# Redesigning a minibinder against a phage head protein

The target was the SPP1 gp7 family phage head morphogenesis protein from Ligilactobacillus ruminis.

Target sequence: MPTLPAHPNCRCALSAYWKDEKSNVEVARLKRKKNTEKRVTINKEKQRKLIAEFRKNGGKVWQDAEAEAYLKKKGANAIVLSEDLIALKNKPTISEVLEELYHVKQFRDGKIDLTNVSRYKAEIEAQNYLLSVKNLYNIPKEEILETKANLQYWKERLKNEKNRNY

Starting binder sequence: MSEMTPAERARRRREIIEILIKELKKLIKELRKNGGASPEEILSNPRVRQLIDPIIFLLVFGRKEEEPASQ

Computed backbone of the complex, before any changes:
């Protein structure tokens, strides 16, 4: 039980990191967010090409100021509302578009249900997909770092949920 | 590219709600076809709840932004 005194005036010693897994993920996200202040959004033509197959098959995209307000309320960068409807920010990154299209596939495959375990597994699968296609789509390094952080976050949520349930 | 007027925003809002309702009706039809899902089973379905939530959001959001024209 010995404890070492933290440096009292260091910002890293603010002890906001008091063994709280949320705090560690939050620090990584804040560092990533600072880097994404120069975040690369995809232009309209590239966005249209990525979404073209979805729209050809009857898919619709909700992508206006009200969609952004809804996304902010839900704490999400994008949402699959059904196999034929997604909500996106007005200027998404390539990872945001690719991830939501992957979630559409998961919806179509019946992988999304109400249980937290199933949802966390689906999110993990989506992050692994993004990592697997990072070179194919030339995904920026900052987005890859975010994907890796999100992967770890969902793995922690899955681990915590399994412990809670039993 | 121009900013939308309040009337244009309201029209688009109604279009999105219509899409959500159409998707909801489609999903409910599928759930009933698969063995006659009860109303409670339909309302508890996570895909159904995913569609209802934004409809309510948009109805509340629209009420706050739209003031009825003078009657």
């Amino acid at each position: 039980m010995p404890t070492l005194p933290a440096h009292p005036n260091c910002r890293c010693a603010l002890s906001a990191y008091w063994k709280d897994e949320k705090s560690n993920v939050e620090v990584a996200r804040l560092k990533r967010k600072k880097n994404t202040e120069k975040r690369v959004t995809i232009n309209k033509e590239k966005q249209r090409k990525l979404i073209a197959e979805f729209r050809k098959n009857g898919g619709k995209v909700w992508q206006d100021a009200e969609a952004e307000a809804y996304l902010k309320k839900k704490g999400a960068n994008a949402i699959v509302l059904s196999e034929d409807l997604i909500a996106l920010k007005n200027k998404p990154t390539i990872s945001e578009v690719l991830e939501e299209l992957y979630h559409v596939k998961q919806f179509r495959d019946g992988k999304i249900d109400l249980t937290n375990v199933s949802r966390y597994k689906a999110e993990i699968e989506a992050q692994n997909y993004l990592l697997s296609v990072k070179n194919l789509y030339n995904i920026p390094k900052e987005e890859i770092l975010e994907t890796k952080a999100n992967l770890q976050y969902w793995k922690e949520r899955l681990k915590n949920e399994k412990n809670r349930n039993y | 590219m121009s900013e939308m007027t309040p009337a244009e925003r309201a029209r688009r809002r109604r279009e999105i709600i219509e899409i959500l309702i159409k998707e909801l009706k489609k999903l409910i039809k599928e759930l009933r076809k698969n063995g006659g899902a009860s109303p409670e089973e339909i309302l508890s379905n996570p895909r159904v709840r995913q569609l209802i939530d934004p409809i309510i959001f948009l109805l509340v959001f629209g009420r706050k932004e739209e003031e009825p024209a003078s009657q």

All structures and binding effects here are computed predictions that would need experimental confirmation.

## The binder's first and third helices

The first trial made F57A+F61Y+E65D in the starting template. In binder helix 3, Phe57 lay against target Ala69, Tyr70 and Lys73, while Phe61 and Glu65 neighboured target Glu66. The variant's predicted affinity decreased. The binder shifted and Ala57 made no lasting contact, suggesting that the missing ring mattered.

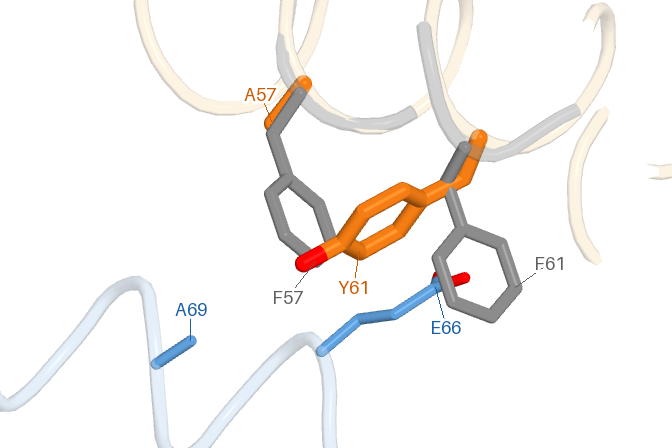
F57A+F61Y near target Glu66 and Ala69, with old side chains gray (overlaid on the new pose), new ones orange and target residues blue. Each close-up shows one of several predicted models, with close polar atoms joined by dashes; the text goes by what most predictions agree on, which may be fewer bonds.

S2D+E23R changed Ser2, a loop residue off the interface, and helix 1's Glu23, which touched target Ser82 near Asp84. Modelled binding was enhanced, and this mutant became the template. Arg23 formed salt bridges with target Glu83 and Asp84, probably turning repulsion into attraction.

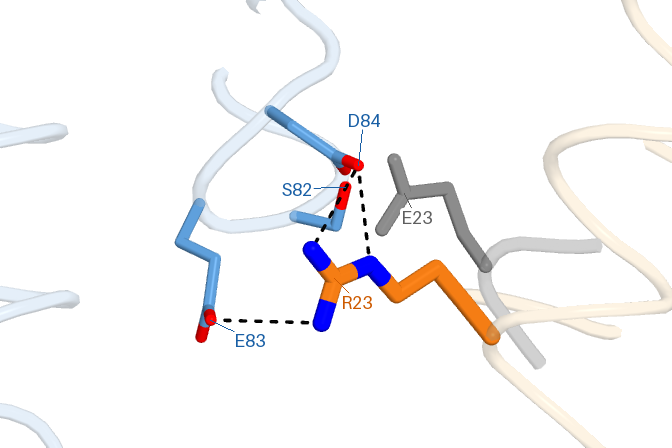
E23R beside target Ser82, Glu83 and Asp84.

Next came P46S+D53I+P54Y in helix 3. Pro46 touched target Leu114, Asp53 bonded with target Tyr70 and Lys74, and Pro54 met target Tyr70 and Leu81. Binding dropped sharply, per the model. No reliable pose emerged, so a lost salt bridge and crowding at position 54 were only possible causes.

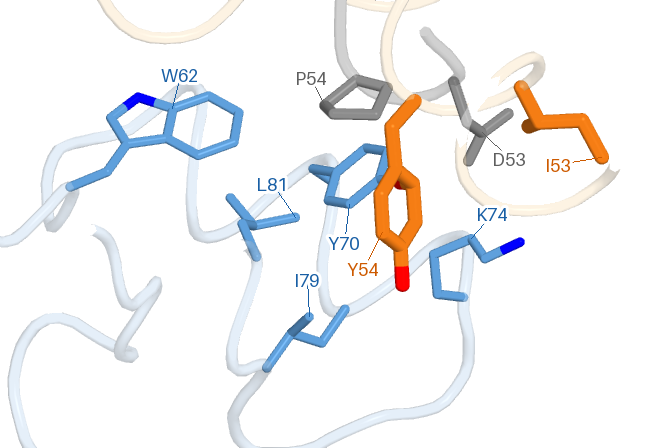
D53I+P54Y among target Trp62, Tyr70, Lys74 and Leu81.

## Around target Leu114

G35H+R47Y replaced helix 1's Gly35, which had no partner, and helix 3's Arg47, which rested on target Leu114. The template was predicted to be matched as a binder, and was kept. In a shifted pose, Tyr47 still met that leucine and His35 only grazed it, apparently adding little.

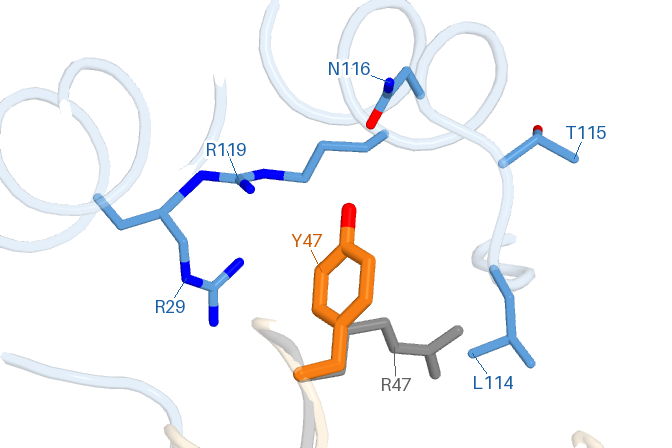
R47Y near target Leu114 and Arg119, with the old binder overlaid on the new pose.

L27D+R47Y+E66A repeated the Arg47 substitution and changed binder Leu27 and Glu66, neither in steady contact. Predicted affinity increased, and all three were carried forward. The binder moved, Asp27 reached target Leu114, and Tyr47 settled among target Phe107, Ile112, Leu114 and Arg119. This largely hydrophobic patch plausibly suited a ring, although the previous trial suggested that the benefit depended on the accompanying substitutions.

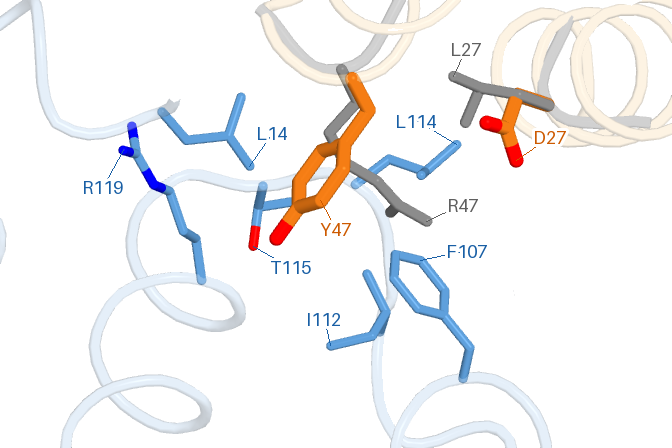
L27D+R47Y near target Phe107, Ile112, Leu114 and Arg119, with the old binder overlaid on the new pose.

## The target's strands and neighbouring helix

R13F+S44W+F57I altered Arg13, salt-bridged to target Glu66; Ser44, unengaged in helix 2; and Phe57, on target Ala69, Tyr70 and Lys73. The mutant's computed binding was diminished. Phe13 could not keep the bridge, Ile57 reached only target Tyr70, and Trp44 skimmed target Leu14. Either loss could have been responsible.

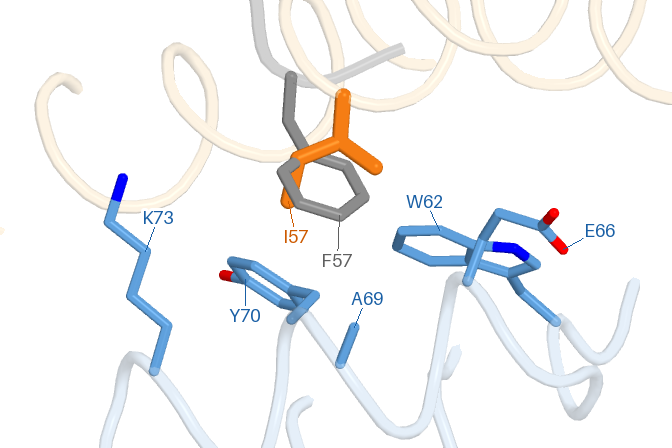
F57I facing target Ala69, Tyr70 and Lys73.

In R13K+I19P+E65Q, the outgoing Ile19 lay on target Lys60, Asp84 and Leu85, while Arg13 and Glu65 adjoined target Glu66. Binding fell steeply in the model. Lys13 scarcely reached that glutamate, the pose changed, and Tyr47 lost target Phe107 and Ile112. Proline may have distorted helix 1.

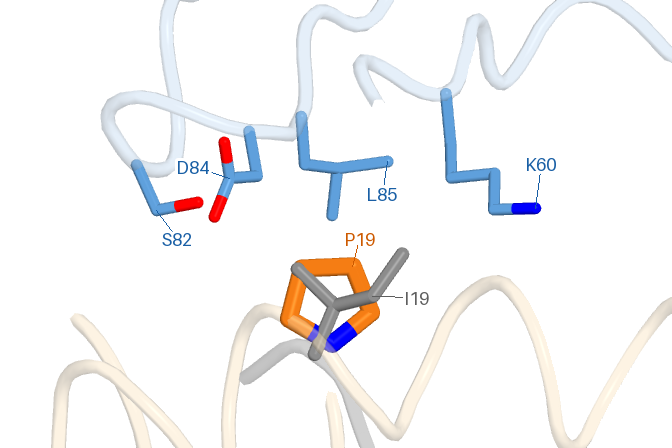
I19P near target Lys60, Asp84 and Leu85.

I19F+E30Y+N45A changed the same isoleucine, along with Glu30, which touched target Leu114, and loop residue Asn45, which hydrogen-bonded to that leucine's backbone. The template was predicted to remain by far the better binder. Phe19 kept its partners, but the binder shifted, and its positions 27, 30, 31 and 45 all lost target Leu114, a likely source of the damage.

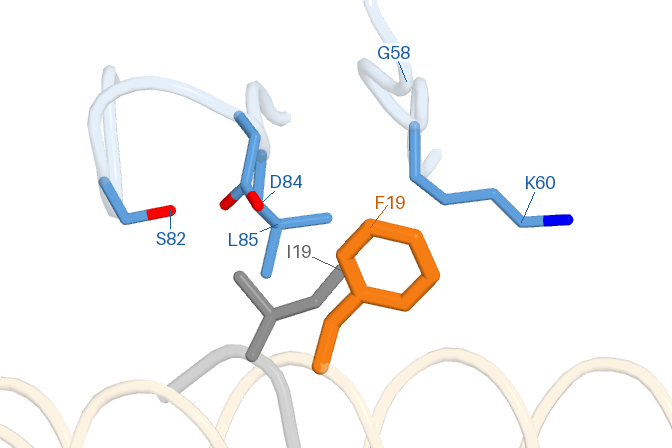
I19F near target Lys60, Asp84 and Leu85.

I16V+K22N+L58M replaced Ile16, on target Trp62 and Leu85; Lys22, brushing target Asp84; and Leu58, also on target Trp62. Predicted affinity decreased greatly. Val16 and Met58 retained those partners, while binder positions 19 and 22 lost target Asp84. These modest changes did not explain so large a fall.

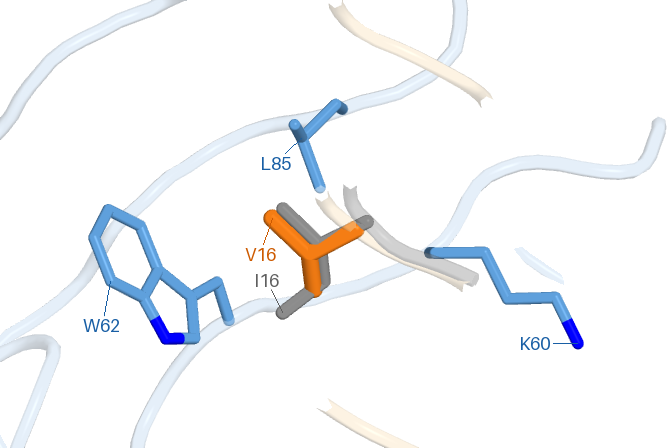
I16V beside target Lys60, Trp62 and Leu85.

I16L+P54A+V60E revisited Ile16, together with Pro54, on target Tyr70, and the noncontacting Val60. Modelled binding was preserved, and the template stayed. Leu16 and Ala54 kept the same partners, suggesting that an equally large aliphatic residue sufficed at 16 and a small one at 54.

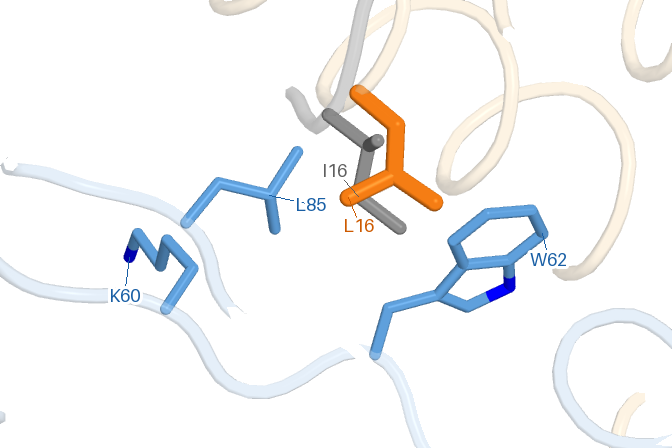
I16L beside target Lys60, Trp62 and Leu85.

I19N+R23F+P54L followed. Ile19 had touched target Lys60, Asp84 and Leu85; Arg23, target Ser82, Glu83 and Phe107; and Pro54, target Tyr70. Binding dropped heavily, per the model. In an altered pose, Asn19 traded packing for a hydrogen bond to target Ser82, and Phe23 formed no salt bridge. Leu54 also reached target Trp62 and Leu81, but its bulk may have displaced the binder.

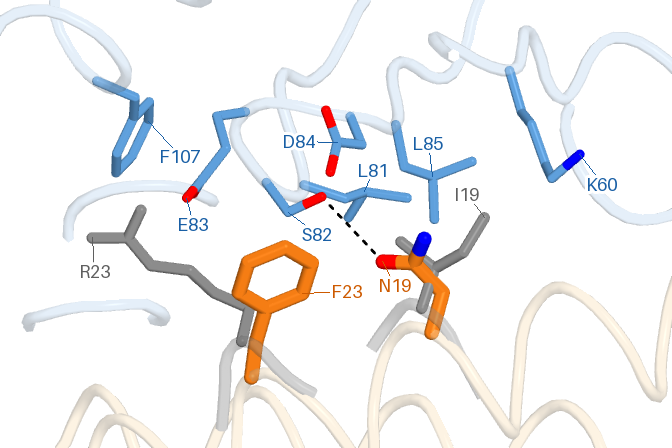
I19N+R23F near target Lys60, Ser82, Glu83 and Leu85.

## Around target Tyr70 and Lys74

E30I+P54A+F61E changed residues resting on target Leu114, Tyr70 and Glu66, respectively. The template was outperformed in predicted binding, and this variant replaced it. Each position kept its partner, while Asp53 gained a hydrogen bond to target Tyr17 and Phe57 reached target Trp62. Ile30 perhaps suited the leucine better than glutamate had, but no substitution was isolated, and Glu61 brought a like charge near target Glu66.

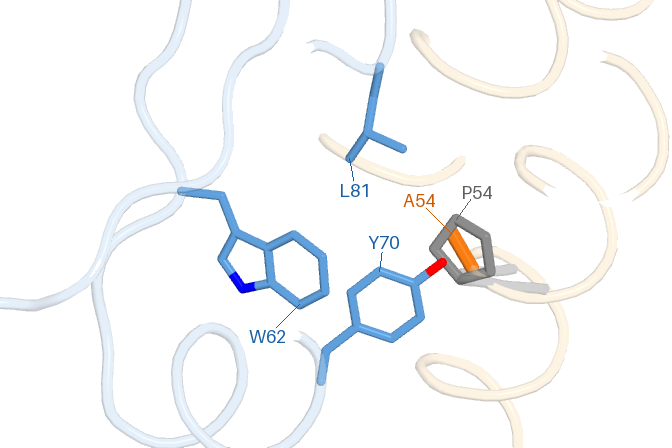
P54A beside target Trp62, Tyr70 and Leu81.

K29R+Q50E+K64E exchanged two noncontacting lysines and Gln50, which touched target Leu14, Tyr17 and Leu81 and hydrogen-bonded to the backbone of target Val80. Predicted affinity was maintained, leaving the template unchanged. Glu50 bonded instead with target Tyr70 and Lys74, while Asp53 lost its bond to target Tyr17, apparently an even trade.

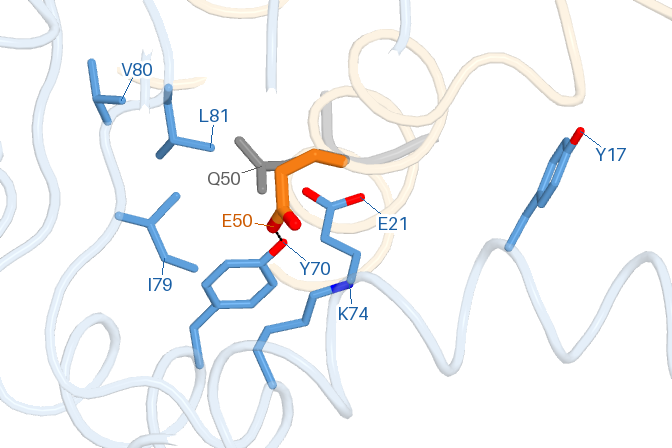
Q50E among target Tyr17, Tyr70, Lys74 and Val80.

L20A+R32I+Q50E combined the same Gln50 substitution with changes to Leu20, on target Leu81 and Leu85, and the unengaged Arg32. The mutant's computed binding was preserved, and it was not adopted. Glu50 again paired with target Lys74, and Ala20 only grazed target Leu85. Binder Leu51 now met target Leu81, possibly compensating.

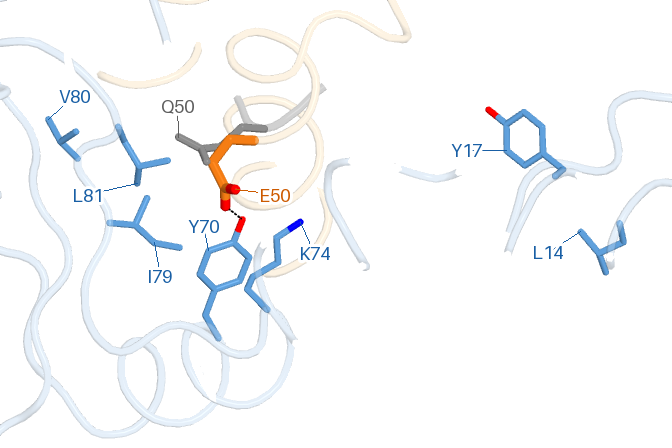
Q50E near target Tyr70, Lys74, Ile79 and Leu81.

N45M+D53W+F57Y replaced Asn45, bonded to target Leu114's backbone; Asp53, bonded to target Tyr17 and Lys74; and Phe57, on target Trp62, Glu66, Ala69 and Tyr70. Binding plunged in the model. Trp53 and Tyr57 still lay against the target helix, but those polar bonds vanished and Tyr47 lost target Ile112 and Arg119. Extra bulk seemed a poor replacement for specific pairing.

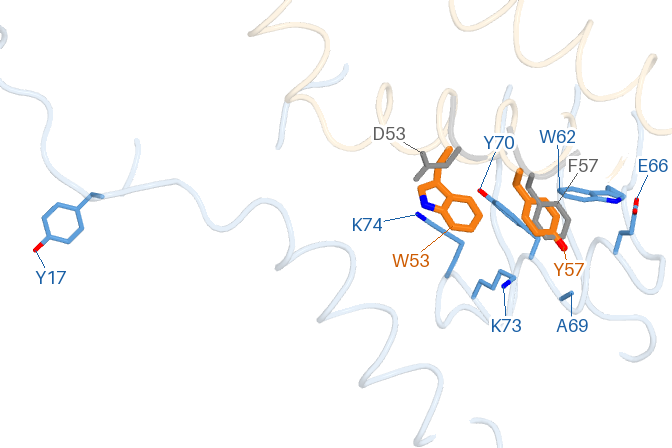
D53W+F57Y among target Tyr17, Trp62, Tyr70, Lys73 and Lys74.

R12N+Q50E changed residues hydrogen-bonded to the target backbone at Val61 and Val80, respectively. The template was matched in predicted binding and was retained. Asn12 bonded to target Lys60 and Asp64, and Glu50 to target Tyr70 and Lys74, probably exchanging contacts of similar worth.

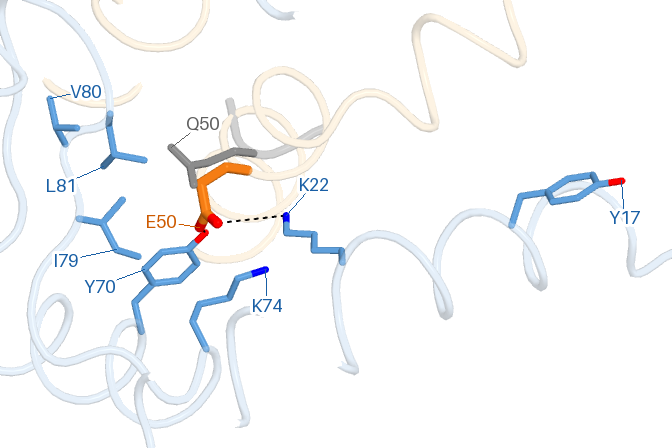
Q50E beside target Tyr17, Tyr70, Lys74 and Ile79.

## The whole interface

The best design carried S2D+E23R+L27D+E30I+R47Y+P54A+F61E+E66A. It had a confidently modelled interface and was predicted to bind far better than the starting binder.

Final sequence: MDEMTPAERARRRREIIEILIKRLKKDIKILRKNGGASPEEILSNPYVRQLIDAIIFLLVEGRKEAEPASQ

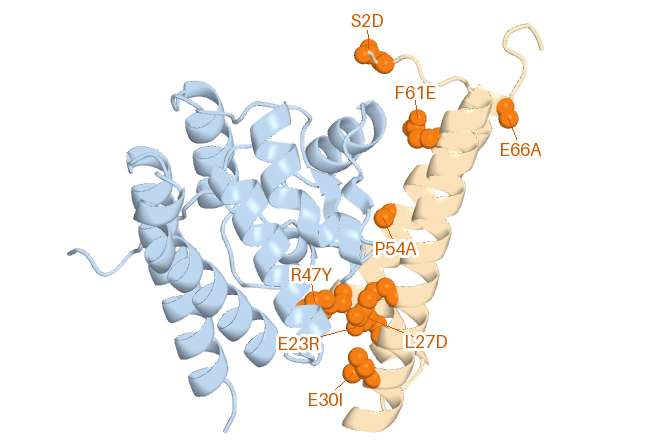
The final complex, with the target pale blue, the binder pale orange and side chains differing from the start as orange spheres.

Because substitutions came in groups, preferences at single positions remain inferences. On binder helix 1, the predictions favored arginines at 13 and 23, facing target Glu66 and Glu83, with isoleucine or leucine at 16 and isoleucine at 19 against the target's strands. Around target Leu114, they favored Tyr47 in company with Asp27, Ile30 and the hydrogen-bonding Asn45. Along helix 3, they favored Asp53 opposite target Lys74, a compact alanine or proline at 54, and Phe57 against target Tyr70, while position 50 accepted glutamine or glutamate.

The predictions argued against valine at 16; proline, phenylalanine or asparagine at 19; bulk at 54; replacing Phe57; and swapping the polar side chains at 13, 23, 45 or 53 for hydrophobic ones.